The target is 3-isopropylmalate dehydratase small subunit 1 from Arabidopsis thaliana.

Target sequence: SAAEPQERKTFHGLCYVVGDNIDTDQIIPAEFLTLVPSNPEEYEKLGSYALVGLPASYKERFVQPGEMKTKYSIIIGGENFGCGSSREHAPVCLGAAGAKAVVAQSYARIFFRNSVATGEVYPLDSEVRVCDECTTGDVATVELREGDSILINHTTGKEYKLKPIGDAGPVIDAGGIFAYARKAGMIPSAAA

Starting binder: MAEFNLRSPAKKILKLLRKLFDFDSDSDIEYWANQFRSYLKKHYGIDFAEDVEDIFRRIYYAYR

All structures and binding outcomes here are model predictions, and experiments might show something different.

## Mutant 1: A2R+K12L+K19R+Q35K

In the starting binder, A2 had no lasting contact, K12 lay against the target's M186, and K19 grazed its D167. On helix 2, Q35 hydrogen-bonded to target E88 and rested on F178.

The mutant came out ahead in the prediction and became the working design. R2 stayed free and L12 kept M186, while R19 formed a salt bridge with D167. K35 kept F178, paired with E88 and hydrogen-bonded to target N114. Matching positive side chains to these acidic residues probably helped, though no swap was isolated.

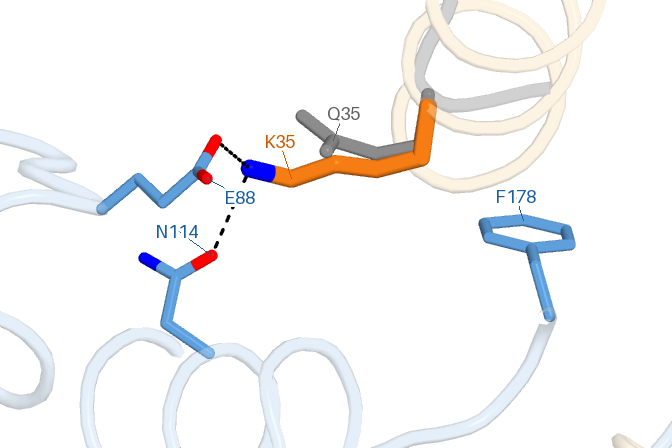
Q35K, with the old side chain in gray, the new one in orange, and target E88, N114 and F178 in blue. In every panel, a dashed line is a polar contact in that particular model; the text follows the consensus of the predictions, so the two can differ.

## Mutant 2: L12N+Y31F

Binder L12 rested on target M186, while Y31 lay against target R113 and hydrogen-bonded to N114.

By the model, this version was more likely to bind, so both swaps were kept. N12 added a hydrogen bond to the M186 backbone, F31 stayed on R113 without the bond to N114, and binder K35 reached target A117. An amide can bond to backbone where leucine cannot, which may have outweighed losing the tyrosine hydroxyl.

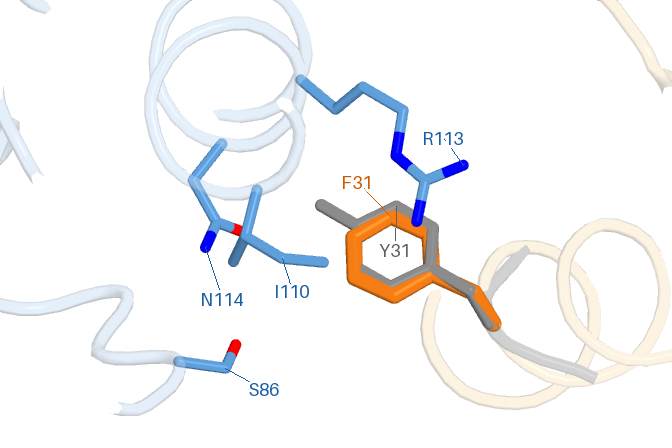
Y31F beside target S86, I110, R113 and N114.

## Mutant 3: E3K+S8R+P9D

Binder E3 and S8 had no consistent partners, and P9, early in helix 1, only brushed target M186, I187 and P188.

The result was expected to be a stronger binder and became the working design. D9 settled against I187 and P188, while K3 and R8 skimmed P188. A closer fit along this target loop may explain the gain.

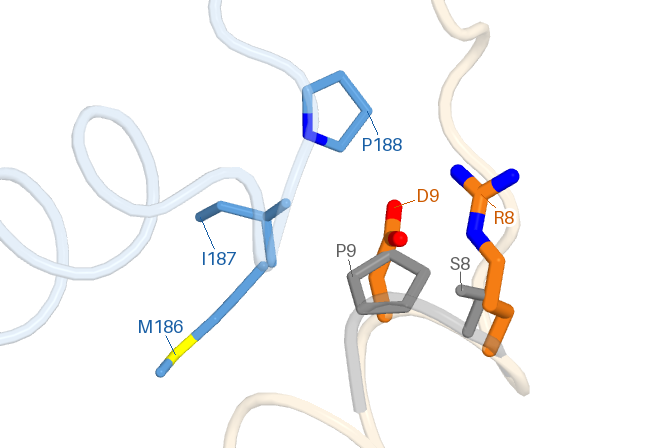
P9D and S8R near target M186, I187 and P188.

## Mutant 4: F36W+H43D

On binder helix 2, F36 touched target F178 and H43 touched target A191.

This pair fell far behind in the prediction and was dropped. Yet W36 added target I187, D43 formed a salt bridge with target R182, and binder Y44 engaged target P188 through A190. These gains do not explain the loss.

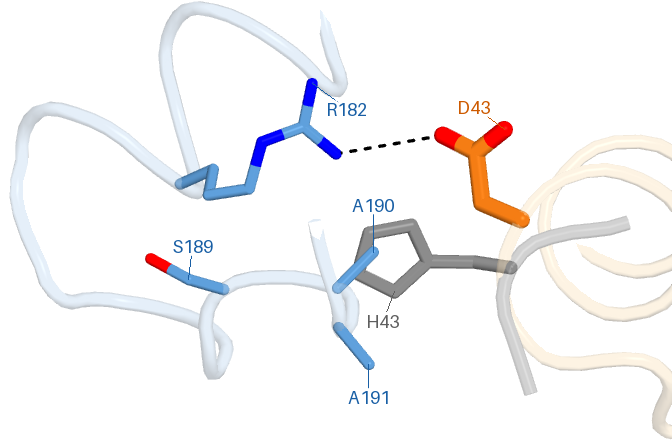
H43D with target R182, S189, A190 and A191.

## Mutant 5: M1I+K3W+R19N+D28W

Binder M1 rested on target A190 and K3 grazed P188. R19 made a salt bridge to target D167, as D28 did to target R109 and R113.

The model rated the mutant far less likely to bind, and the working design stood. I1 only brushed target A192, W3 had no stable partner, N19 hardly reached D167, and W28 lay against R113. Losing the charge pairs was the likeliest cost.

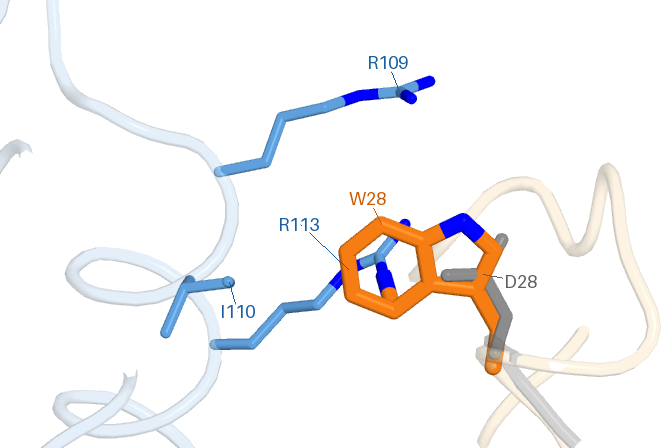
D28W facing target R109, I110 and R113.

## Mutant 6: D22P+I29V+K42L

D22, in the loop between the binder's helices, grazed target R109. I29 had no regular contact, and K42 skimmed target S38.

Expected to be a weaker binder, this mutant was set aside. The P22 backbone hydrogen-bonded to R109, while contacts at the other swapped positions were unchanged. Proline may have strained the loop, or valine loosened the binder's own packing.

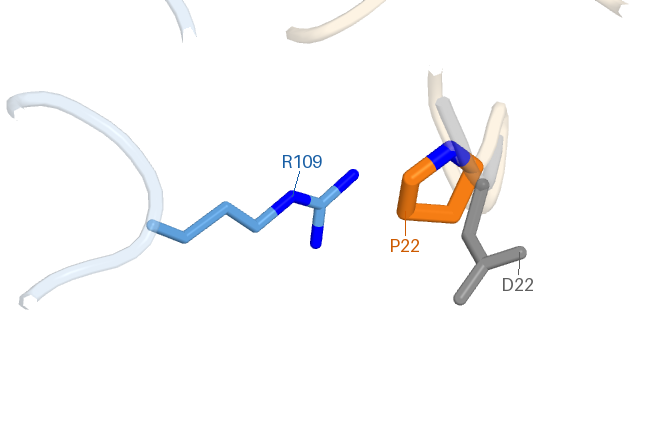
D22P next to target R109.

## Mutant 7: F36V+Y39I+H43W+Y44V

Binder F36 and Y39 both lay on target F178, with Y39 also touching I187 and hydrogen-bonding to R182. H43 met target A191, and Y44 brushed the target's tail.

The mutant came out far behind in the prediction and was discarded. The model could not place it reliably, leaving its contacts unknown. Replacing aromatic rings with smaller, branched side chains may have hollowed out the binding face of helix 2.

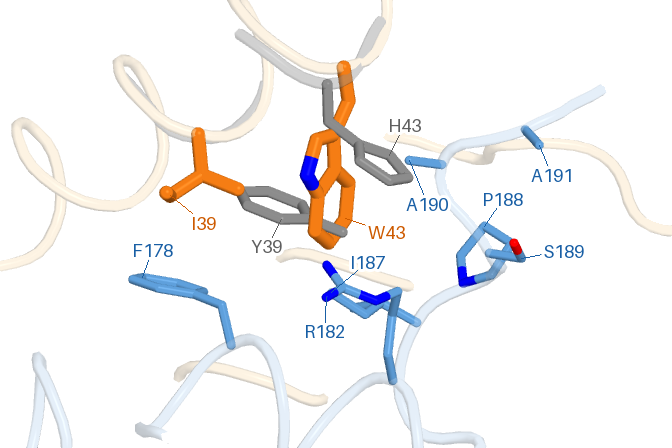
H43W and Y39I with target F178, R182, I187 and A191.

## Mutant 8: R8H+D9F+L17Y+D28E

Binder R8 grazed target P188, D9 sat against I187 and P188, and L17 touched I177. D28 paired with target R109 and R113.

Binding was far less likely by the model, so nothing was kept. H8 lost contact, F9 added target M186, and Y17 and E28 retained the old partners. Elsewhere, despite some gains, binder F21 left target F112 and binder F31 left R113. The larger side chains may have shifted the fit.

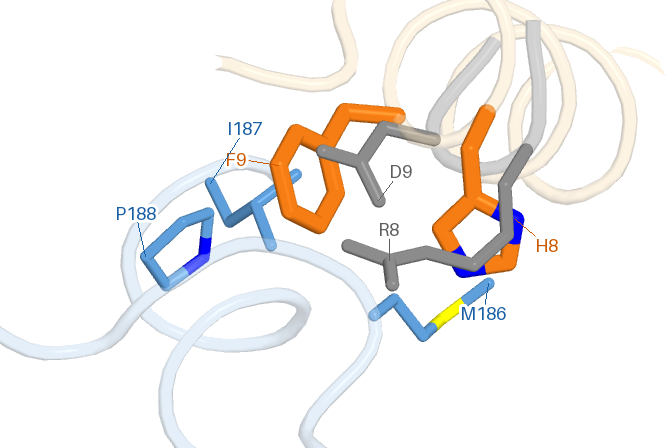
D9F and R8H alongside target M186, I187 and P188.

## Mutant 9: D28N+F31K+K35E+Y44V

Binder D28 paired with target R109 and R113, and F31 lay on R113 and N114. K35 engaged target E88, N114 and F178, while Y44 skimmed the target's tail.

This combination was expected to be a much weaker binder and was rejected. N28 lost its salt bridges, V44 made no lasting contact, and E35 put negative charge beside E88. K31 hydrogen-bonded to N114, but the spoiled charge matching probably mattered more.

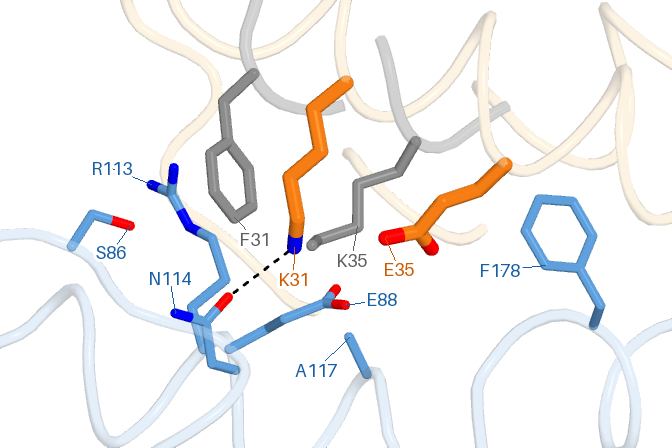
K35E and F31K among target E88, R113, N114 and F178.

## Mutant 10: D9N+I13W+R19M

Along binder helix 1, D9 touched target I187 and P188, I13 nestled against F178 and I187, and R19 paired with D167.

The prediction put this mutant far behind, leaving the working design unchanged. N9 kept only P188, W13 kept the same partners, and M19 merely brushed D167. The missing salt bridge or crowding by tryptophan could each have contributed.

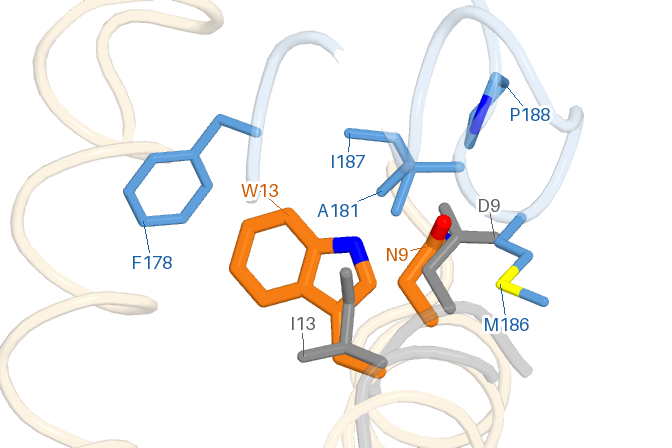
D9N and I13W near target F178, I187 and P188.

## Mutant 11: L14Y+F36W

Binder L14 had no persistent target contact, while F36 rested on target F178.

The pair was less likely to bind, by the model, and was not adopted. Y14 remained unengaged, and W36 again added target I187. Tryptophan may be too bulky here, although the contacts alone show no defect.

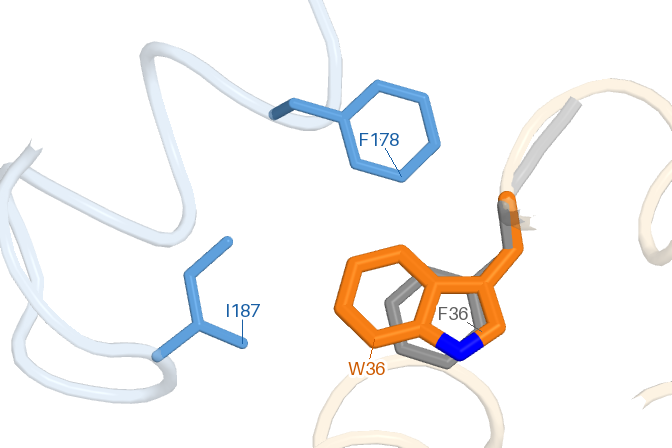
F36W against target F178 and I187.

## Mutant 12: F4N+F21Y+Y39G

Binder F4 grazed target P188, and F21 lay against F112, R113 and V116. Y39 engaged target F178, I187 and R182.

A much weaker binder was expected, and the swaps were dropped. No dependable bound arrangement emerged. Glycine removes the entire tyrosine side chain and tends to destabilize helices, making Y39G a plausible but unproven cause.

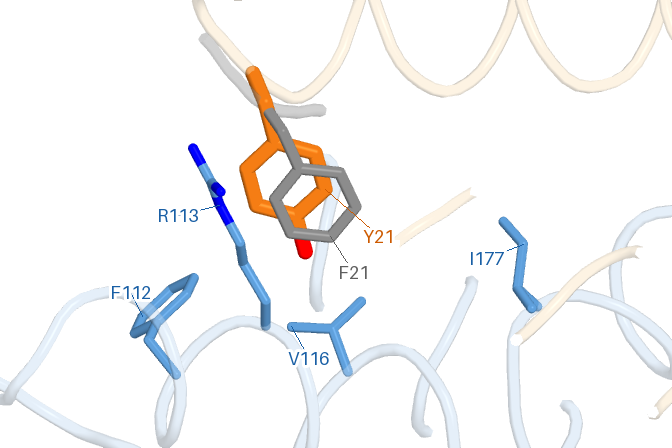
F21Y with target F112, R113, V116 and I177.

## Mutant 13: R2M+R19K+F21R+F31Y

Binder R2 skimmed target G185 and P188, and R19 paired with D167. F21 covered target F112, R113 and V116, while F31 touched R113 and N114.

This mutant finished far behind the working design in the prediction and was discarded. M2 settled on target I187 and P188, Y31 regained its bond to N114, and R21 formed a salt bridge with target D125. However, R21 left R113 and V116, and K19 touched D167 without a salt bridge. Those losses may have dominated.

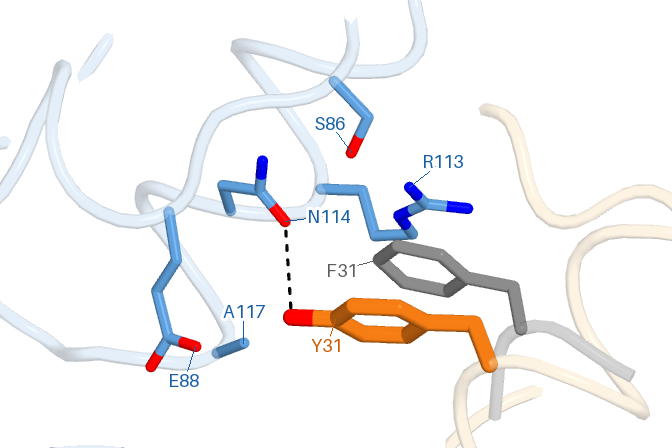
F31Y near target E88, R113 and N114.

## Mutant 14: W32Y+K35V+H43Y

Binder W32 lay on target R113 and A117, K35 engaged E88, N114 and F178, and H43 touched A191.

By the model, the mutant was far less likely to bind, and it was not kept. Y32 lost regular contact and V35 retained only F178. Y43 reached target F178 and R182, and the binder's D22 backbone bonded to R113, apparently too little to replace the grip of W32 and K35.

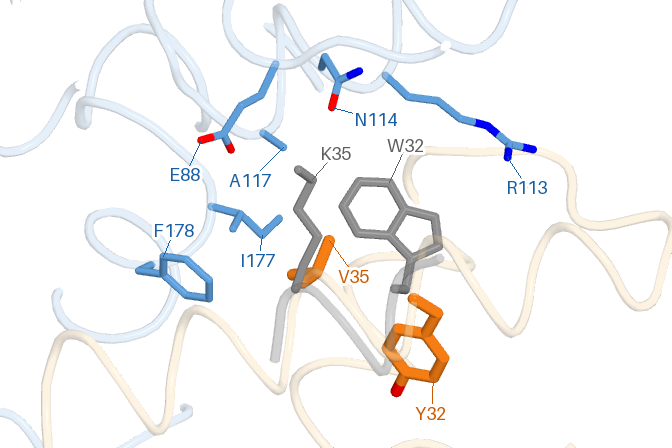
K35V and W32Y opposite target E88, R113, N114, A117 and F178.

## Mutant 15: K3Y+L17T+K42E

Binder K3 and K42 lightly touched target P188 and S38, respectively, and L17 sat against target I177.

The mutant came out behind in the prediction, so the working design stayed. Y3 and E42 remained marginal, and T17 scarcely reached I177. A short, polar side chain probably suits that hydrophobic spot less well.

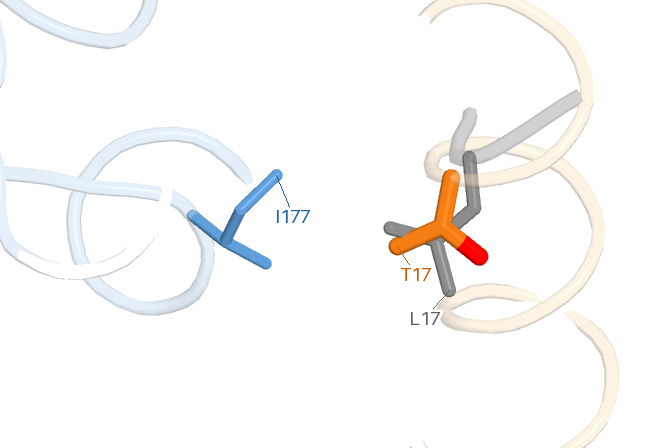
L17T beside target I177.

## Mutant 16: L16V+D24Q+Y39V+Y44I

Binder L16 fitted against target I177, Y180 and M186, while Y39 engaged F178, I187 and R182. D24 grazed target R109, and Y44 the target's tail.

Expected to be a far weaker binder, it was rejected. Its position on the target was uncertain, as with the earlier mutants lacking Y39. That pattern suggests an anchoring role for the tyrosine, though shortening L16 may also have hurt.

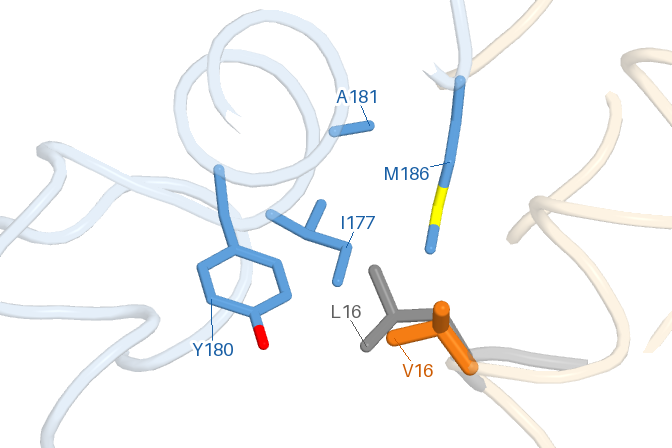
L16V with target I177, Y180, A181 and M186.

## Mutant 17: L14Y+K42L

Binder L14 had no steady partner on the target, and K42 only brushed target S38.

The model found this mutant about as likely to bind as the working design, which was retained. Neither new residue held a target contact. Their apparent neutrality points toward F36W as the problem in mutant 11, and D22P or I29V in mutant 6.

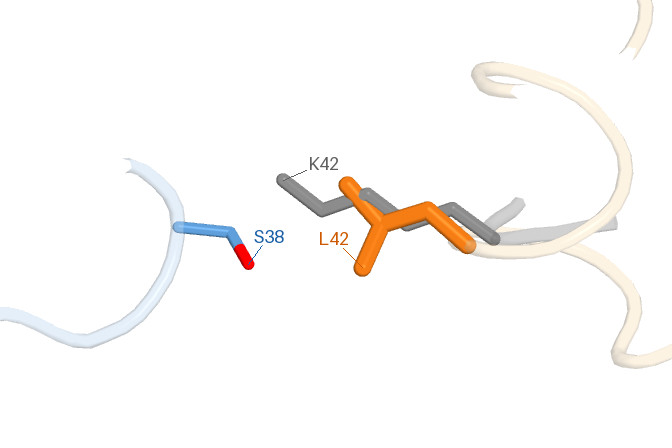
K42L near target S38.

## Mutant 18: L17V+F36W

Binder L17 rested on target I177, and F36 on target F178.

The pair fell behind in the prediction and was dropped. V17 still touched I177, and W36 once more added target I187. A poor fit for tryptophan would agree with the other F36W mutants, although valine may share the blame.

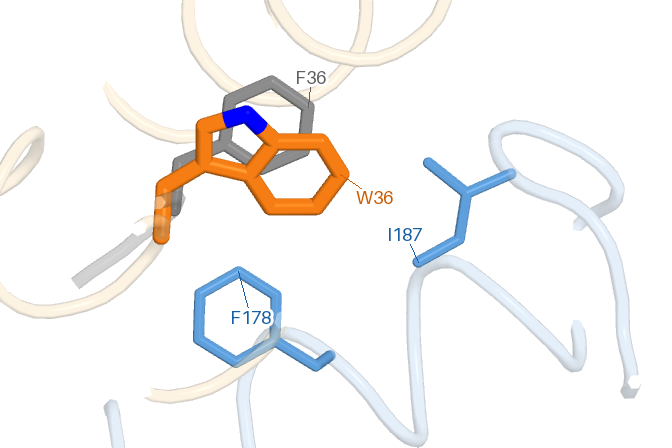
F36W beside target F178 and I187.

## What the predictions favor

The best design overall was mutant 3, expected to be a far stronger binder than the start. It carried A2R+E3K+S8R+P9D+K12N+K19R+Y31F+Q35K.

Final binder: MRKFNLRRDAKNILKLLRRLFDFDSDSDIEFWANKFRSYLKKHYGIDFAEDVEDIFRRIYYAYR

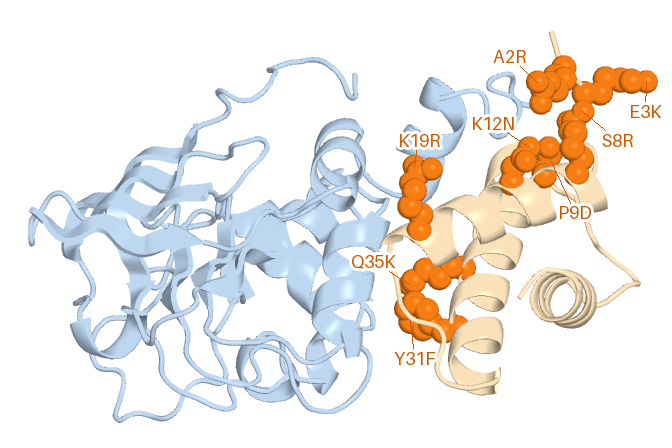
The final complex, with the target pale blue, the binder pale orange, and side chains that differ from the start as orange spheres.

Because swaps came in groups, individual preferences are inferences. The predictions favor a hydrophobic binder face, with aliphatic I13, L16, L17 and L20 and aromatic F36 and Y39 covering the target's V171, I177, F178, Y180, M186 and I187. Binder F21, F31 and W32 supply aromatic rings for the target helix running through F112 to A117.

Around that face, they favor matched charges: binder R19 against target D167, K35 against target E88, and D28 against target R109 and R113. Short polar side chains at binder positions 9 and 12 appear to suit the target loop from M186 to P188.

They disfavor breaking those charge pairs, shrinking Y39, replacing F21 or L17, and enlarging F36 to tryptophan. Added contacts were often not enough to improve predicted binding, so the favored design keeps both its hydrophobic fit and its charge matching intact.